Sequence changes in a nanobody designed against ZapA

The target was cell division protein ZapA from Geothermobacter hydrogeniphilus.

Target sequence: MRSPAVKRATQVTILGQPYTVRSDSTPEQIARVADFVNEQLTAVAQAAPTADTRHITVLTLLNIAGSYLELQAEQGGADQRRLQDLIERIDRAEAR

Starting nanobody, numbered sequentially along the chain: QVQLVESGGGLVQAGDSLRLSCAASGRNLIFYEMGWFRQAPGKERERVASISPAGSRTDYADSVKGRFTISRDNAKRTLYLQMNTLKPEDTAVYYCAAEDLNGVTYWGQGTQVTVSS

Co-folded model of the target and the binder:
């Protein structure tokens, strides 16, 4: 069944900067996503206090993407061990 | 699809402390808000404490504020509840919970805490 999509404009603040998000999602869902993103960015900034905003943003995107791949591997069957090994290698490389 | 296993429950005296642990599967716990809930006999399950994905925000039921502390260690894939100054009213089955970004909640099987007067 297909419903007419109602695109809402919801404003969120990411690292102190406003963004307008147009989406079928409710303002509450968009706020939840924005809160998650801000918390991840803040955690990376605390771990790298001298990094500029671009660097923090890139590291945060890599962390989220790597974590998403790990989650996908846990739900999948056949290649879960290989994906976990890759993530651990990335973590060790970042620690150097 | 996180799997959650609680431990650390038991029988203690009023005024004692107890620490609950919840072992979670996977290394990707950053997508989950986590929490502790409890259910006493004849009562509905109630939220005790919750903690945001990175641990920067915590929240507590009024009945446990100042006595209980929630924490998480994402490297060890573990959620904790430190329970100080336990009261008979804290007697319940305690459940670990994880909520994903879509609002889906995953539950552990629970651990019994009994506080005798």

All structures and binding effects were predicted by computation, and none was measured experimentally.

1. The change S56R, in CDR2 of the nanobody, gave a predicted loss. Ser56 had rested against ZapA Glu39 and hydrogen-bonded to it through both backbone and side chain. With arginine, the complex could not be modelled reliably, so the cause was uncertain. The starting nanobody remained the parent sequence.

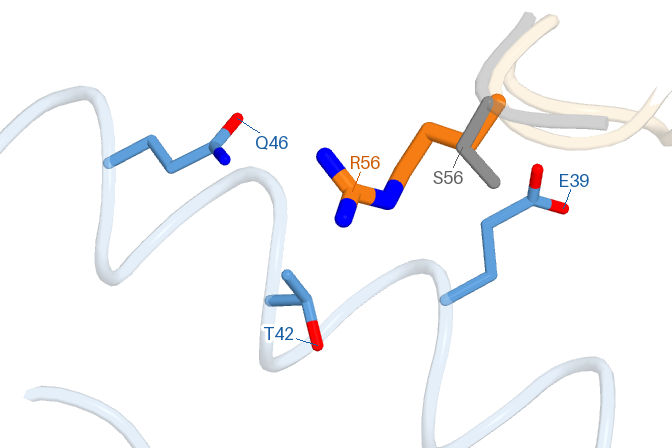
S56R beside ZapA Glu39, Thr42 and Gln46, with the old side chain in gray, the new one in orange and target residues in blue. Dashes in these pictures mark polar contacts in a single prediction; the discussion ignores those that don't recur across predictions.

2. Together, G26R and R27S in CDR1 were computed to be favorable, and both were carried forward. Ser27 lacked Arg27's contacts with ZapA Glu70 and its hydrogen bond to Glu74, and both new residues only grazed the target. However, nanobody Asn28 gained a hydrogen bond to the backbone of ZapA Ser67, and framework Arg77 a salt bridge with ZapA Glu74. The benefit may thus have been indirect, and could not be assigned to either change.

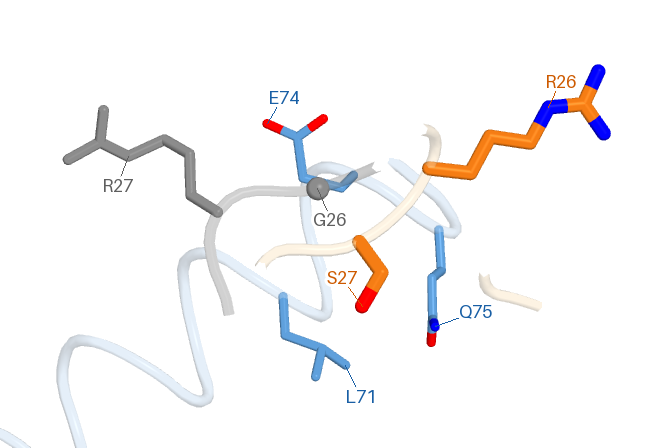
G26R and R27S near ZapA Leu71, Glu74 and Gln75, with the earlier nanobody superimposed on the new pose.

3. With F31M in CDR1, computed binding went down. Phe31 had nestled among ZapA Phe36, Ser67, Tyr68 and Leu71, whereas the methionine design had no dependable binding mode. This largely hydrophobic patch probably suited a nonpolar aromatic ring better than a flexible chain.

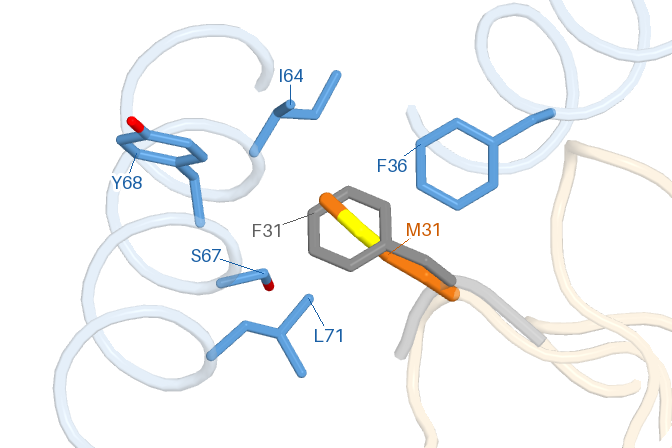
F31M among ZapA Phe36, Ile64, Ser67, Tyr68 and Leu71.

4. N28P, also in CDR1, produced a predicted gain and entered the parent sequence. Asparagine's hydrogen bond gave way to proline packing against ZapA Ser67, Glu70 and Leu71, while nanobody Arg26 and Ser27 acquired backbone hydrogen bonds to ZapA Glu74. The rigid ring may have both covered the helix surface and held the loop in a suitable shape.

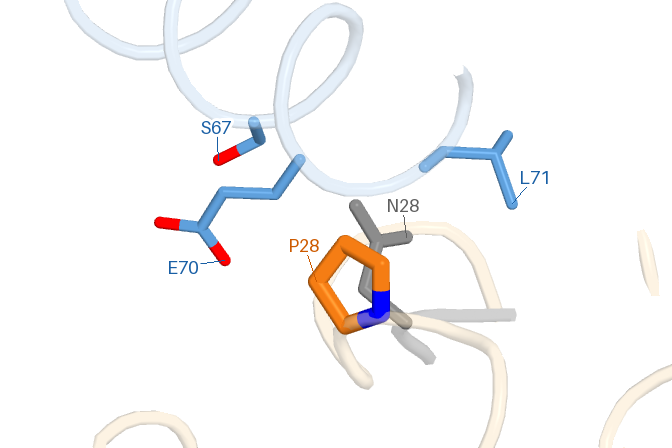
N28P beside ZapA Ser67, Glu70 and Leu71.

5. The design carrying P53W in CDR2 was a better predicted binder and became the parent sequence. Proline had contacted only ZapA Phe36; tryptophan spread across Arg32, Asp35, Phe36 and Glu39 and hydrogen-bonded to Asp35. Its broad ring and NH donor plausibly suited this mixed aromatic and charged surface. Nanobody Glu33 and Arg57 gained salt bridges with ZapA Arg32 and Glu39, respectively, although the former also approached the like-charged Asp35. Nanobody Gly55 and Ser56 lost their backbone hydrogen bonds to ZapA Glu39.

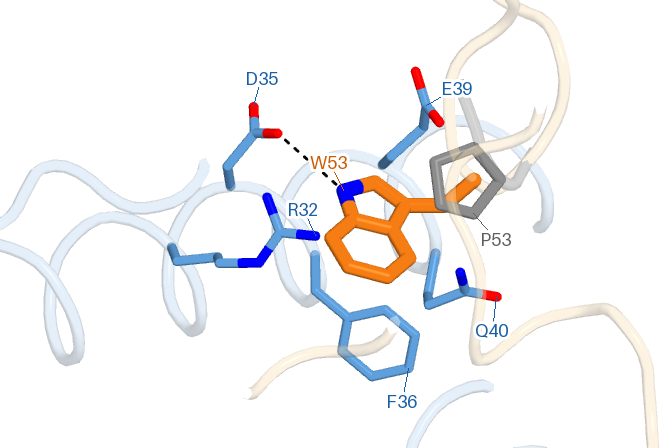
P53W with ZapA Arg32, Asp35, Phe36, Glu39 and Gln40.

6. S52N in CDR2 was computed to be unfavorable. Like serine, asparagine hydrogen-bonded to ZapA Glu39, but nanobody Arg57 lost its salt bridge to that residue, and nanobody Arg26 its backbone bond to ZapA Glu74. The larger side chain may have shifted the fit.

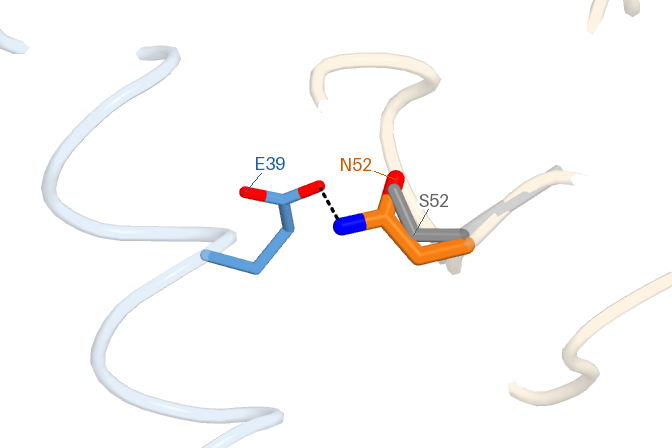
S52N next to ZapA Glu39.

7. Computed binding went down with R26V in CDR1. Arg26 had made backbone hydrogen bonds to ZapA Glu74 and Gln75, whereas valine scarcely reached Glu74. In CDR2, Gly55 and Ser56 regained backbone bonds to ZapA Glu39, but Trp53 lost its hydrogen bond and Arg57 its salt bridge. A short, branched residue perhaps altered how the loops sat.

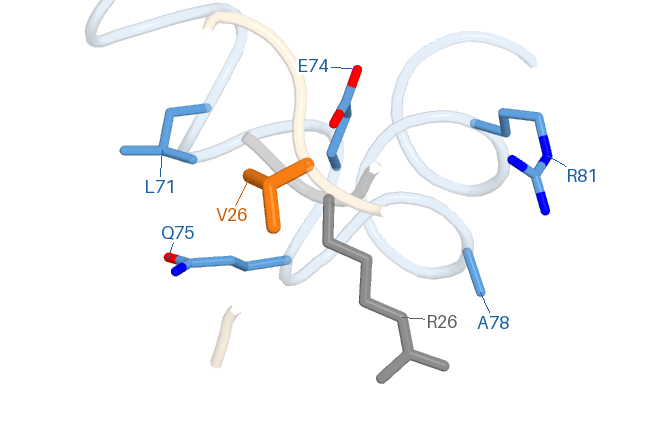
R26V near ZapA Leu71, Glu74 and Gln75.

8. Combining G55I in CDR2 with N102D in CDR3 brought a large predicted loss. Gly55 and Asn102 had only brushed ZapA Glu39 and Gln29, respectively, and the new design could not be placed reliably on the target. The contacts did not explain the loss or show which change caused it.

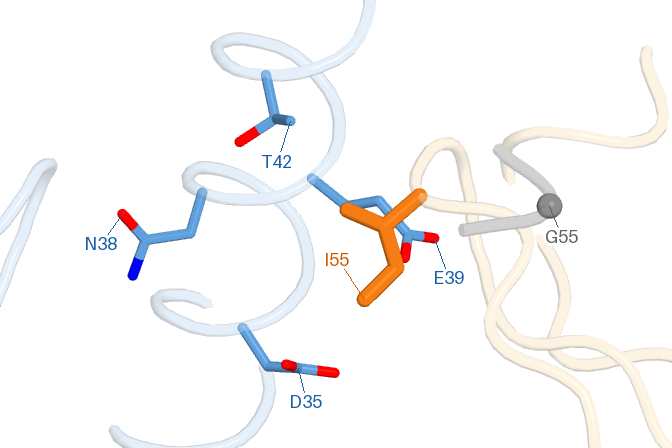
G55I near ZapA Asp35, Asn38, Glu39 and Thr42, with the variant superimposed on the parent's pose.

9. L101R in CDR3 made a much poorer predicted binder. Leucine had lain against ZapA Arg32, Val33 and Phe36, with backbone hydrogen bonds to Gln29 and Arg32; arginine kept only marginal contact. Nanobody Phe31 also came away from ZapA Phe36, and nanobody Arg26 lost its backbone bonds. A positive charge was probably ill suited to a hydrophobic site bordered by an arginine.

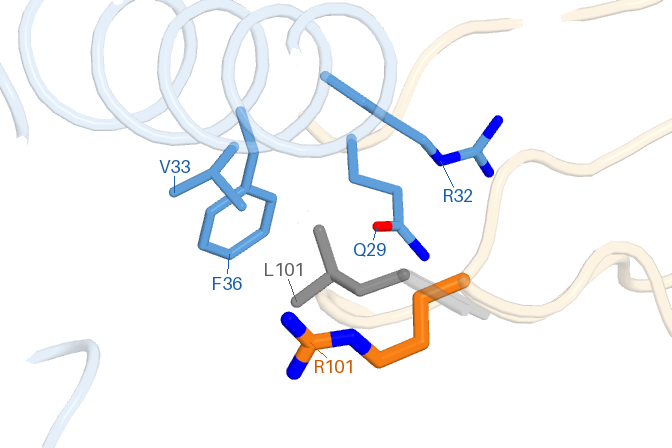
L101R with ZapA Gln29, Arg32, Val33 and Phe36.

10. The pairing of F31H in CDR1 and S52K in CDR2 was computed to be strongly unfavorable. Of phenylalanine's partners, His31 retained only ZapA Leu71. Lys52 exchanged serine's hydrogen bond to ZapA Glu39 for packing there and a salt bridge with Asp35, while nanobody Arg26 and Pro28 lost contacts. A polar ring in the hydrophobic patch was a plausible cause, though the two changes were not separated.

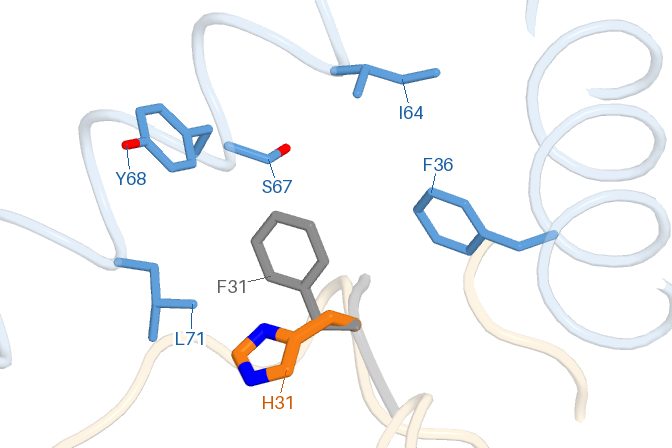
F31H among ZapA Phe36, Ile64, Ser67, Tyr68 and Leu71.

11. E33I in CDR1 left computed binding essentially unchanged and was not adopted. Isoleucine removed both a salt bridge with ZapA Arg32 and a close approach to the like-charged Asp35, effects that may have cancelled. Some CDR3 contacts with ZapA Arg32 and Val33 also disappeared without evident net cost.

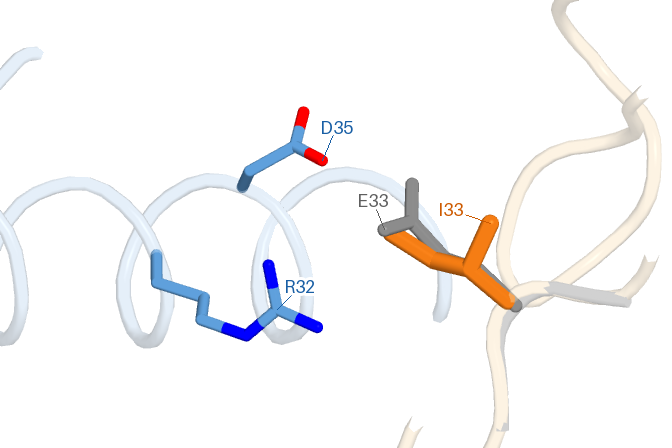
E33I beside ZapA Arg32 and Asp35.

12. When W53D and S56H were introduced together in CDR2, computed binding went down sharply. No trustworthy arrangement emerged to compare with Trp53's broad packing and Ser56's hydrogen bond. Aspartate would have put a small, negative side chain near ZapA Asp35 and Glu39, a likely liability, although it was not tested alone.

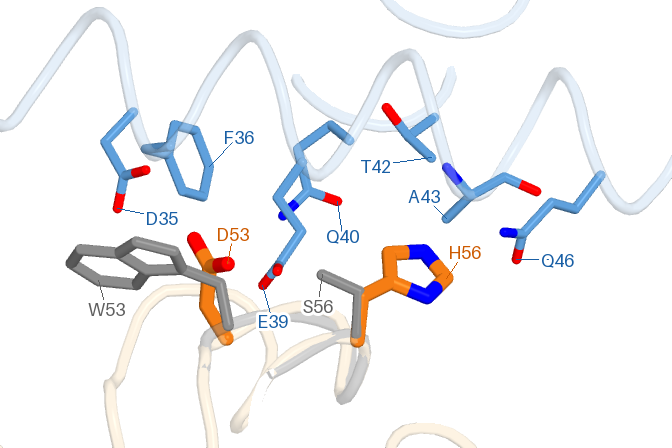
W53D and S56H near ZapA Asp35, Phe36, Glu39, Thr42 and Gln46, with the variant superimposed on the parent's pose.

13. P28D in CDR1 with L101I in CDR3 resulted in a large predicted loss. Asp28 gave up proline's packing and brought negative charge toward ZapA Glu70. Ile101 kept a backbone bond to ZapA Arg32 but packed only against Val33, and nanobody Arg26 again lost its backbone bonds. Either the charge or the altered branching could have been responsible.

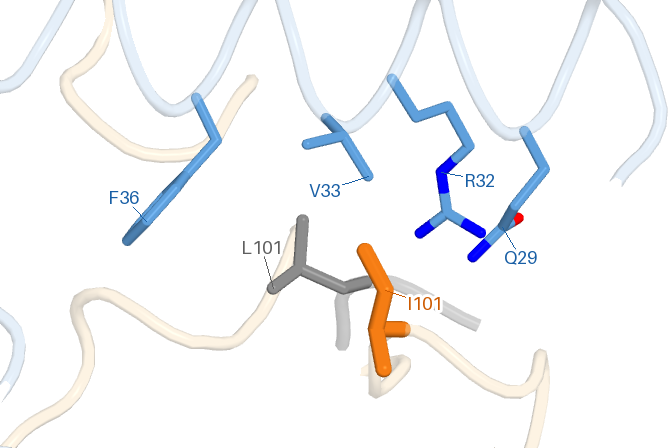
L101I with ZapA Gln29, Arg32, Val33 and Phe36.

14. The CDR2 change W53M yielded a far poorer predicted binder. Methionine made a backbone hydrogen bond to ZapA Glu39, but packed only against Phe36 and lacked the bond to Asp35. Nanobody Glu33 also lost its salt bridge. Hydrophobicity alone apparently could not replace the breadth and hydrogen bonding of tryptophan.

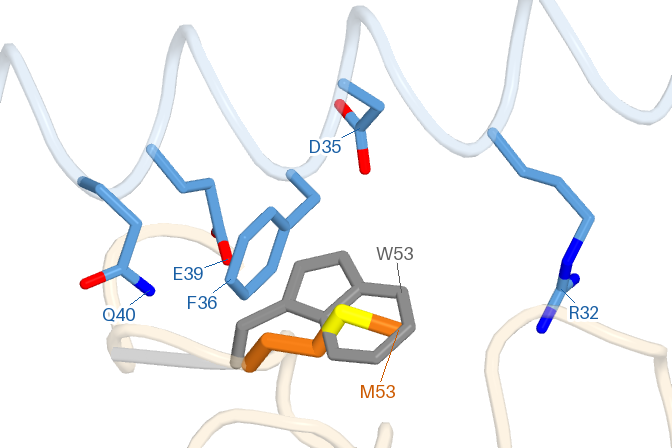
W53M with ZapA Arg32, Asp35, Phe36, Glu39 and Gln40.

15. R26K in CDR1 was computed to be roughly neutral, and the parent sequence kept arginine. Lysine preserved the backbone hydrogen bond to ZapA Glu74, though not that to Gln75. Taken with the valine result, this suggested that either long, basic residue suited this acidic stretch of helix.

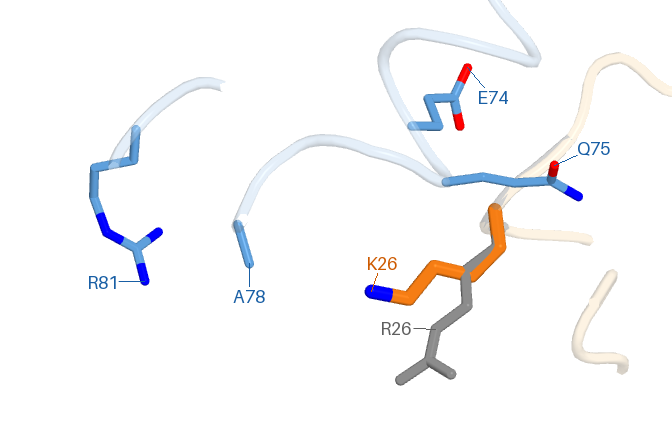
R26K near ZapA Glu74, Gln75, Ala78 and Arg81.

16. With S56H in CDR2 and E99Q in CDR3, computed binding went up, and both changes were kept. Serine had hydrogen-bonded only to ZapA Glu39; histidine bonded to Glu39 and Gln46 and lay against Glu39, Thr42 and Ala43. Nanobody Gly55 also recovered its backbone bond. Gln99 lost glutamate's salt bridge with ZapA Arg32 but retained the packing and backbone bond. Histidine's wider reach offered a plausible explanation, but its contribution was not isolated.

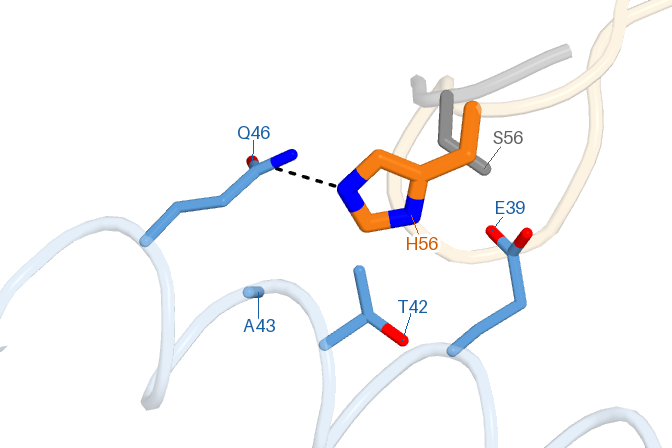
S56H beside ZapA Glu39, Thr42, Ala43 and Gln46.

17. G55N in CDR2 led to a large predicted loss. Glycine's backbone hydrogen bond to ZapA Glu39 disappeared, leaving asparagine in only glancing contact. The loop may have needed a backbone conformation most accessible to glycine, which would also fit the design containing G55I.

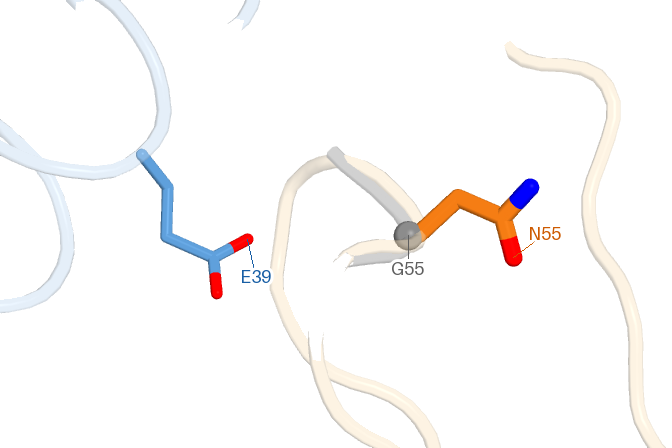
G55N next to ZapA Glu39.

Design 16 was the best overall. Carrying G26R, R27S, N28P, P53W, S56H and E99Q, it was a far better predicted binder than the starting nanobody, and its interface was modelled with confidence.

Final sequence: QVQLVESGGGLVQAGDSLRLSCAASRSPLIFYEMGWFRQAPGKERERVASISWAGHRTDYADSVKGRFTISRDNAKRTLYLQMNTLKPEDTAVYYCAAQDLNGVTYWGQGTQVTVSS

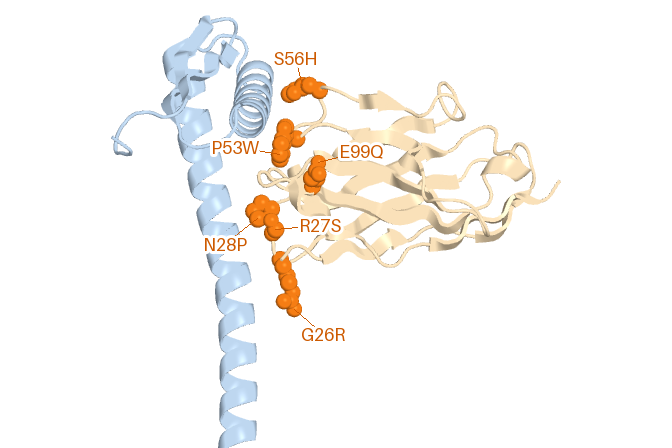
The whole final complex, with ZapA in pale blue, the nanobody in pale orange and side chains that differ from the start as orange spheres.

Overall, the predictions favored a nanobody that covered the hydrophobic helical surface around ZapA Phe36 and Leu71 while hydrogen-bonding to the target's surrounding Arg32, Asp35, Glu39 and Glu74. Much of the packing came from four nanobody residues: a rigid proline at 28, a nonpolar aromatic ring at 31, tryptophan at 53 and leucine at 101. Around ZapA Glu39, the preferred CDR2 had a small serine at 52 and glycine at 55, with histidine at 56 favored in combination with Gln99 in CDR3. Near ZapA Glu74, nanobody position 26 accepted arginine or lysine, and framework Arg77 supplied salt bridges. Nanobody position 33 tolerated either glutamate or isoleucine.

The predictions disfavored replacing the nanobody's aromatic residues at 31 and 53 with methionine, enlarging 52 or 55, and placing valine at 26 or arginine at 101. Aspartate at 28 or 53, histidine at 31 and isoleucine at 101 were also suspect, although each appeared only alongside another change. Opposite charge alone was a poor guide, since arginine at 56 lowered computed binding even though that position faced ZapA Glu39.